User: What is the target, and where does the binder sit on it?

Reply: It is a protein containing a carboxymuconolactone decarboxylase-like domain. The modelled site is mostly helical, with loop residues from near both ends of the chain. All structures here are computed, and each effect on binding is a prediction rather than a measurement.

User: The target sequence is MSETPTSRTPTSGTTTGTPTTARMAHPAMVLPDAMAALQALGRAVEAGPVPHRTHKLVQLRASQINGCGVCVDMHARELRAADVPEEAVWAVAAWRESPHFDEAERAALALTESVTRLADRGDTVPDAVWDAAADLFAEDELAALLLSIAGINLWNRLNAATRQPAGQRW

The starting binder, a nanobody, is QVQLQESGGGLVQAGGSLRLSCAASGSTISGYAVGWYRQAPGKQRELVAVIGGESAFYADSVKGRFTISRDNAKNTVYLQMDSLRPEDTAVYYCNAFLLGSSYGDYWGQGTQVTVSS

Co-folded model of the target and the binder:
């Protein structure tokens, strides 16, 4: 039996070499009890005292850092659906130099970067970053922010590890 | 904004079948995962089945008896319920949500399924 090794590049839907199919069904779909738990966590976080816009800003920023294409696409669309201007959405990746974010949002974004990059640093979550957030957010707000950041990092890892396609419509 | 409406519930004898529909309006649900949940009186709402893309997953209590399917052209998700048992009696709700979004999911009003012995 002869094998004819030809290019095995997926071609359907691929324009720049981006994968068109995931490595497996999403782990949260495969384990329905895990799905229910993740949804419940998300609802508890969103019910907390942090504005919806702030949650979506931190979720987009963490997703950009972690390279989760599905999450970047999703949270950018959620910001637009919440009437956040396109210019602000584009600016999240470079928020420090943008006029679109108020003091609380800037503190939340800085916290997001530090909490997302834990493994890349010796000084995890510097005091200056923490103090800025703690000055602007009450304890219950900080709890909601931290859980929002940790939660999106969980989703980023699941989506990235399984190569879920960006822009996928279910 | 997505609005969901369940239909197809009713009274059926044990061993019978029903087909539930979850019709979406306002926007397409082709980008959402869609789940069916049920809640019996005095009990917690529980997940029954979920479909995302072409993959479907089921609670152990309904595997082999229930089938979830999607018709994107009709903007509708179905739950085929075969070999019904009295313990399947509940209000059935459909839920559309985005994986990775912890808020902004949508729920229908529910449809009653009653299975008589």
């Amino acid at each position: 039996m002869s094998e004819t090794p030809t290019s095995r590049t997926p071609t359907s839907g691929t324009t720049t070499g981006t994968p068109t199919t995931a490595r497996m069904a999403h782990p949260a779909m495969v384990l329905p009890d895990a799905m229910a738990a993740l949804q419940a966590l998300g609802r508890a976080v969103e019910a907390g005292p942090v504005p919806h816009r702030t949650h979506k800003l931190v979720q987009l920023r963490a997703s950009q850092i972690n390279g989760c294409g599905v999450c970047v696409d999703m949270h950018a669309r959620e910001l637009r659906a919440a009437d956040v201007p396109e210019e602000a959405v584009w600016a999240v990746a470079a928020w420090r130099e943008s006029p679109h974010f108020d003091e609380a949002e800037r503190a939340a974004l800085a916290l997001t970067e530090s909490v997302t990059r834990l493994a890349d640093r010796g000084d995890t979550v510097p005091d200056a970053v923490w103090d800025a957030a703690a000055d602007l957010f009450a304890e219950d707000e900080l709890a909601a922010l931290l859980l929002s950041i940790a939660g999106i990092n969980l989703w980023n890892r699941l989506n990235a590890a399984t190569r879920q396609p960006a822009g996928q419509r279910w | 904004q997505v609005q969901l409406q369940e239909s197809g519930g009713g009274l059926v004898q044990a061993g019978g079948s029903l087909r539930l529909s979850c019709a979406a309006s306002g926007s397409t649900i082709s980008g959402y995962a869609v789940g069916w949940y049920r809640q019996a009186p005095g009990k917690q709402r529980e997940l029954v089945a979920v479909i995302g893309g072409e993959s479907a997953f089921y609670a152990d209590s309904v595997k082999g008896r229930f089938t979830i399917s999607r018709d994107n052209a009709k903007n509708t998700v179905y739950l085929q319920m075969d070999s019904l048992r009295p313990e399947d009696t509940a209000v059935y709700y459909c839920n559309a949500f985005l994986l990775g979004s912890s808020y902004g999911d949508y729920w229908g009003q529910g449809t009653q399924v009653t299975v008589s012995s």

With each chain numbered sequentially, how do they meet?

Reply: The nanobody's CDR3 supplies many of the contacts. Its F97 and L99 lie against the target's M35, with L99 also reaching H26, M29, W155 and W170. Its S101 hydrogen-bonds to target E78, and its D105 pairs with target R43. In CDR2, F57 covers target M29 and V30. This design is the first incumbent, meaning the best so far. Substitutions always refer to the binder.

User: Would G31D+Y58F+L99W be preferred over the incumbent?

Reply: No, the two are predicted to bind about equally, so the incumbent stays. D31 in CDR1 forms a salt bridge with target R169, while position 58 in CDR2 loses a marginal touch on P32. W99 keeps leucine's partners and adds A28. That patch seems to accept a larger nonpolar group, but the added contacts bring no net benefit.

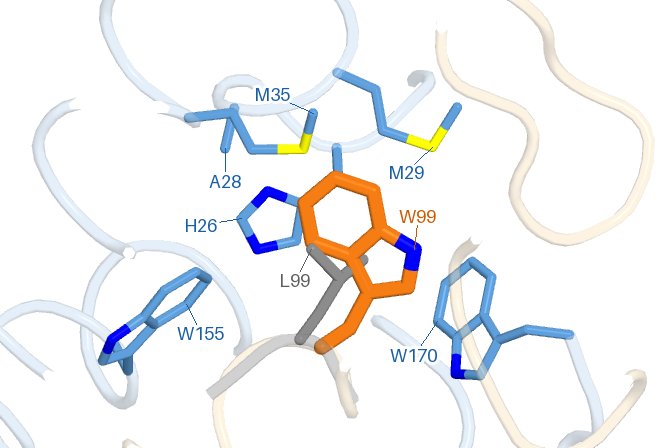
L99W beside target H26, A28, M29, M35, W155 and W170, with the old side chain gray, the new one orange and target residues blue. The close-ups each come from a single predicted structure, whose polar contacts are dashed; some don't hold up in repeat predictions, and the text doesn't count them.

User: Does the G52K+S101R+S102R mutant gain or lose affinity?

Reply: It loses predicted affinity and is set aside. G52 in CDR2 only grazes target M29 and W170, while the two serines lie against M74, E78 and G42. The mutant has no reliable pose to compare. Three long, positive side chains may simply be hard to fit where small ones sit.

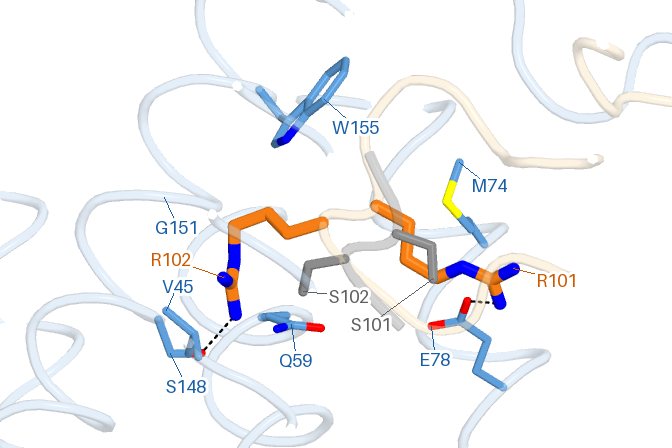
S101R and S102R with target V45, Q59, M74, E78 and W155.

User: Does G52D+G104Y+D105E outperform the incumbent?

Reply: Yes, by a large predicted margin, and it becomes the incumbent. The pose shifts, and D52 settles against target M29. Y104 rests on E78 and W170, where glycine has no lasting contact. The longer E105 keeps the R43 salt bridge and adds a hydrogen bond to Q39. Both filling space and extending reach could help, but their shares cannot be separated.

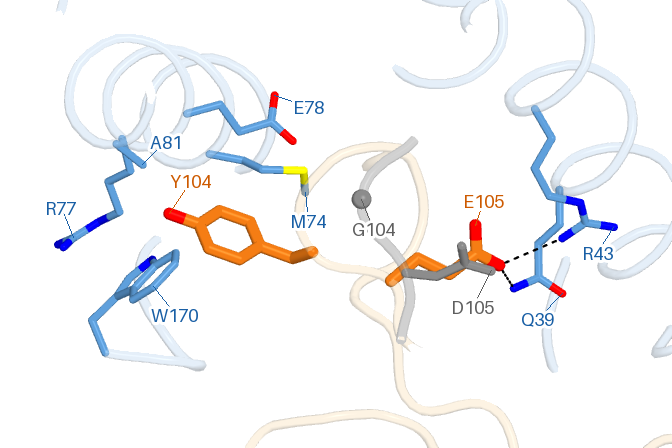
G104Y and D105E with target Q39, R43, E78 and W170.

User: Does Y32W weaken or strengthen the association?

Reply: Neither, in the prediction, so it is not kept. Both rings at this CDR1 position just brush target R169, and the larger one finds nothing more to hold.

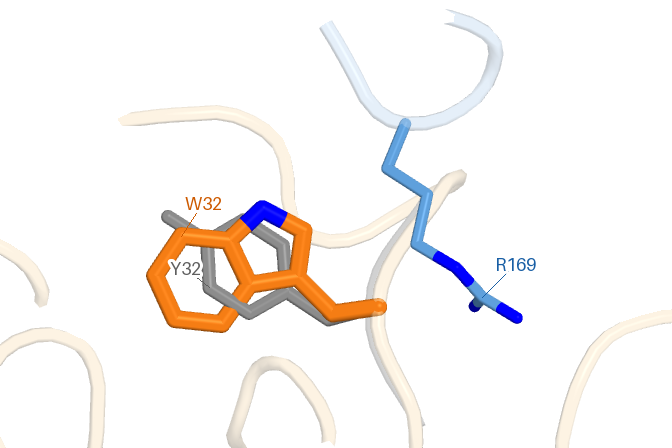
Y32W near target R169.

User: Would F57Y+L99N+S101T compromise the binder's hold?

Reply: Probably, as predicted binding falls sharply, and the incumbent stands. In a shifted pose, Y57 leaves target M29 and V30 for A25, and T101 loses the E78 hydrogen bond. N99 trades leucine's nonpolar packing for hydrogen bonds to H26, N159 and Q164. These may be poor compensation for uncovering methionines and a tryptophan, though any of the substitutions could contribute.

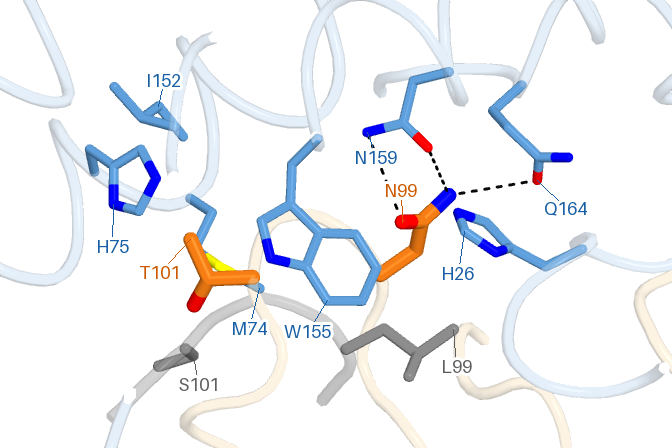
L99N and S101T with target H26, M74, W155, N159 and Q164.

User: Would G100S be favored over the incumbent?

Reply: No, the incumbent is predicted to bind better. G100 in CDR3 barely meets target M74, H75 and W155. Serine reaches C71, but the pose moves and neighboring S101 loses both M74 and E78. The loop may need glycine's small size or backbone freedom here.

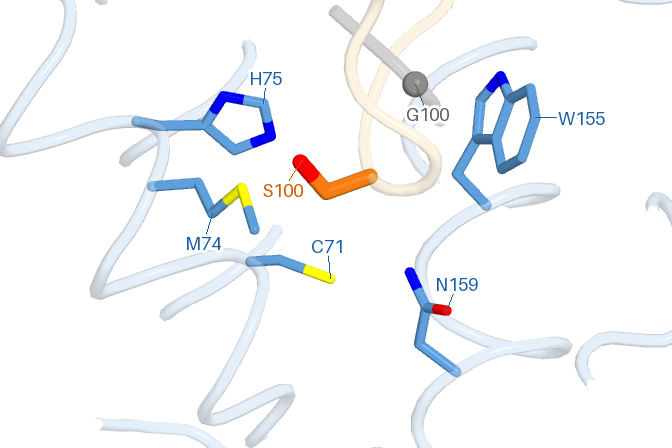
G100S with target C71, M74, H75, W155 and N159.

User: Does F57L+Y58R+F97L gain or lose affinity?

Reply: It is predicted to lose affinity and is dropped. As the pose shifts, L57 swaps target V30 for P32, and R58 finds no stable partner. L97 keeps Q39 but gives up phenylalanine's contacts with M29 and M35. Methionines pack well against aromatic rings, so that loss is one plausible cause.

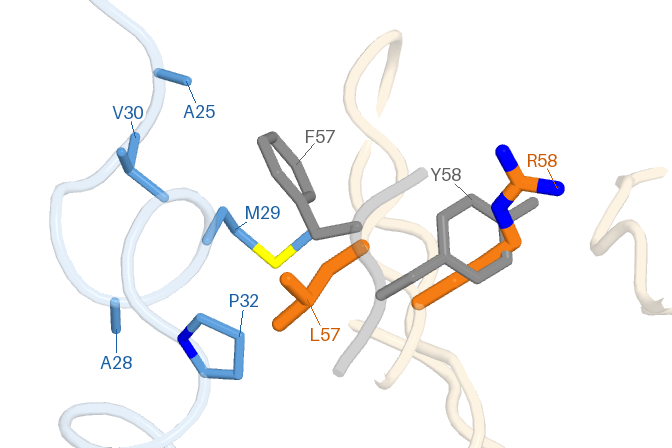
F57L and Y58R with target A25, M29, V30 and P32.

User: Does the F57G mutant outperform the incumbent?

Reply: Yes, it is predicted to bind better and takes over. Glycine gives up the ring's packing on target M29 and V30, only skimming M29 and P32. The binder's V50 also loses M35, and its L99 loses M29. These contacts do not explain the gain, but the ring is evidently dispensable in this design.

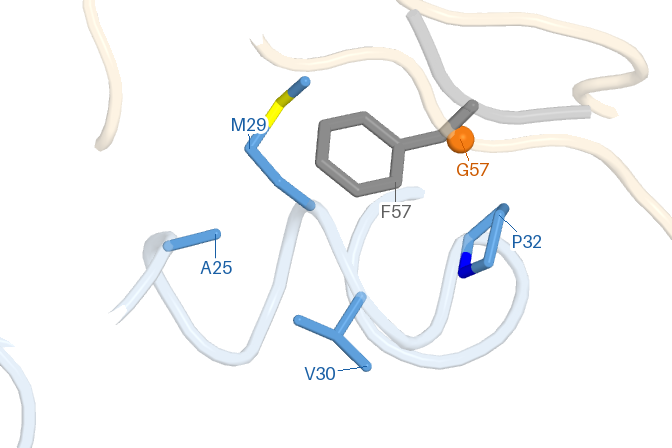
F57G with target A25, M29, V30 and P32.

User: Does A59P+F97V+S102G weaken or strengthen the association?

Reply: It greatly weakens the modelled association and is discarded. The binder adopts a different pose, with P59 in CDR2 losing alanine's slight contact with target P32. V97 touches M29 and M35 but not Q39. G102 bonds to Q39 through its backbone, replacing serine's hydrogen bonds to E46 and K56. Together the changes may remove anchors that orient CDR3.

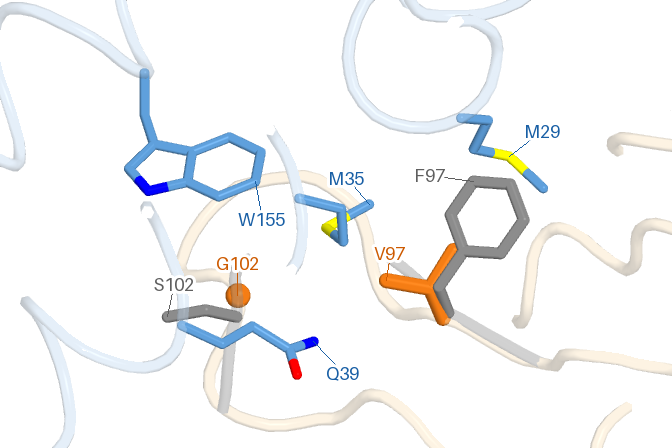
F97V and S102G with target M29, M35, Q39 and W155, the old binder laid onto the new pose.

User: Would S55T+G57F+L99I compromise the hold?

Reply: Unlikely. The hold is predicted to tighten, making this mutant the incumbent. T55 in CDR2 remains peripheral, and the restored F57 covers target A25, M29 and V30. I99 keeps leucine's H26, M35 and W155 and adds M29. Since removing F57 helps in the earlier design, the gain may come from the other substitutions or from the combination.

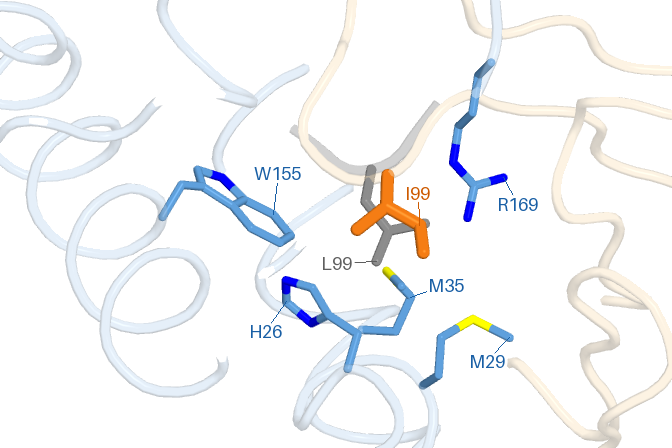
L99I with target H26, M29, M35, W155 and R169.

User: Would Y32W+F57M+Y104V be preferred over the incumbent?

Reply: No, its predicted binding is weaker. W32 loses even the faint contact with target R169, and M57 moves from A25 and V30 toward P32 and M35 while keeping M29. V104 retains E78 but not W170, and the binder's Y103 loses E78 and A81. Valine may be too short to span tyrosine's space.

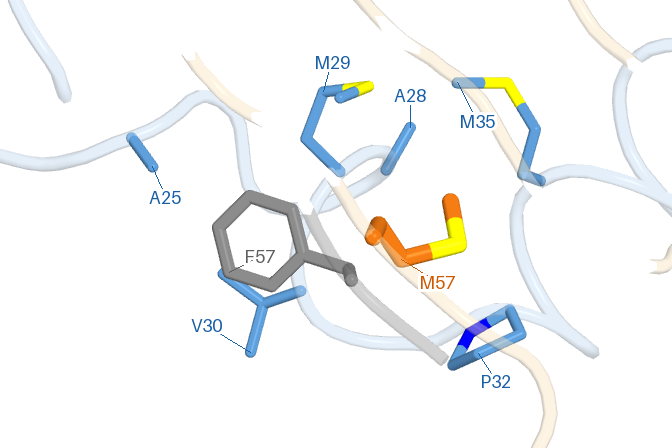
F57M with target A25, M29, V30, P32 and M35.

User: Does N95G+F97N+S101G gain or lose affinity?

Reply: It loses a great deal of predicted affinity and is not kept. These CDR3 substitutions remove the side chains that hydrogen-bond to target Q39 and E78, along with the ring on M35. No dependable pose emerges, so the damage cannot be traced to one of them.

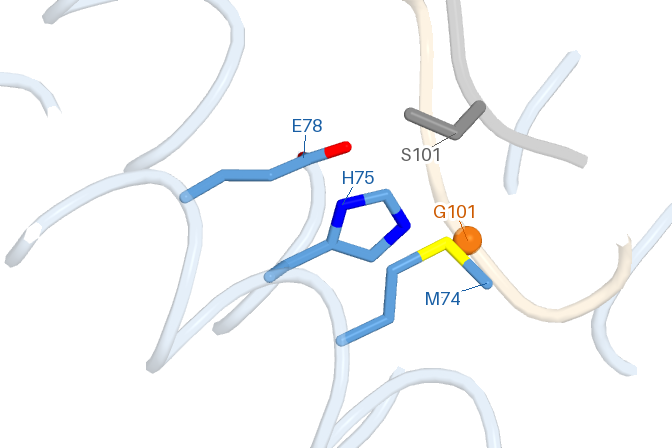
S101G with target M74, H75 and E78, the mutant laid onto the earlier design's pose.

User: Does F57P+A59L+Y104W outperform the incumbent?

Reply: No, it is predicted to fall far short. P57 keeps target M29 but exchanges A25 and V30 for P32, and L59 makes no lasting contact. W104 holds E78 but trades W170 for A81, while the binder's G31 and L98 both lose R169. The looser grip on that target loop may matter, as may proline's constraint on CDR2.

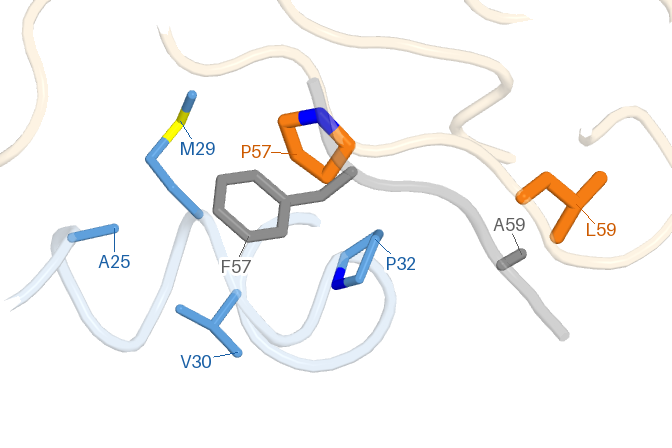
F57P and A59L with target A25, M29, V30 and P32.

User: Does S102I weaken or strengthen the association?

Reply: It weakens the predicted association severely and is dropped. In this incumbent, S102 only lightly touches target G42, E46 and K56. Isoleucine instead presses against Q39 and W155, while the binder's I99 loses W155 and its S101 loses E78. The branched, nonpolar side chain seems to win its contacts at its neighbors' expense.

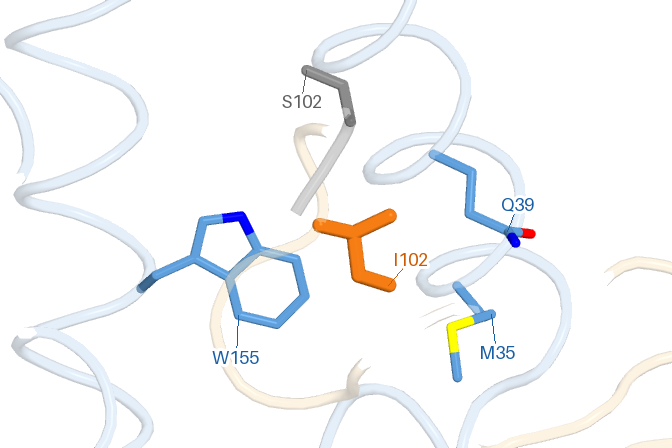
S102I with target M35, Q39 and W155, the old binder laid onto the new pose.

User: Would Y58V+F97L+Y104W compromise the hold?

Reply: Very likely, since predicted binding is far weaker, and the incumbent stays. Y58 scarcely touches target P32, but F97 lies on M35 and Q39, and Y104 on E78 and W170. Replacing those two rings is the likelier cause, though the mutant's pose is too uncertain to show it.

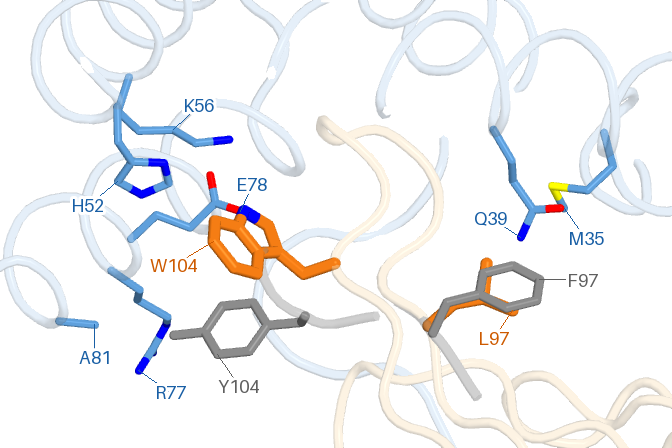
F97L and Y104W with target M35, Q39, R77, E78 and A81.

User: Which design is best overall, and what does this target want?

Reply: The best carries G52D+S55T+L99I+G104Y+D105E. It is predicted to bind far better than the starting nanobody, through a confidently modelled interface.

Its sequence is QVQLQESGGGLVQAGGSLRLSCAASGSTISGYAVGWYRQAPGKQRELVAVIDGETAFYADSVKGRFTISRDNAKNTVYLQMDSLRPEDTAVYYCNAFLIGSSYYEYWGQGTQVTVSS

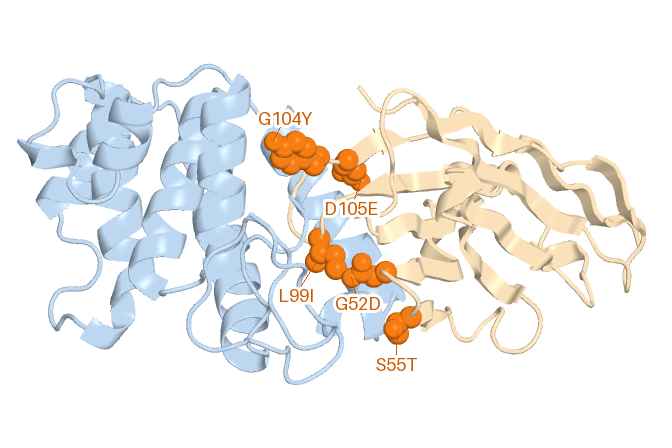
The final complex, with the target pale blue, the binder pale orange and side chains that differ from the start as orange spheres.

The predictions favor nonpolar cover for the target's M29, M35 and W155, supplied by binder F97 and I99, and a tyrosine at 104 spanning target E78 and W170. Around these, binder D52 and E105 pair with target R169 and R43. Binder Y37, N95 and E105 hydrogen-bond to target Q39, and S101 to E78. Most of these preferences are inferred from combined substitutions.

Single substitutions support glycine at 100 and serine over isoleucine at 102, while showing that 32 tolerates another ring and that 57 can do without one. The predictions disfavor added bulk at 100 and 102, and mutants that shrink F97, put asparagine at 99, replace S101 or Y104, or introduce several long positive side chains.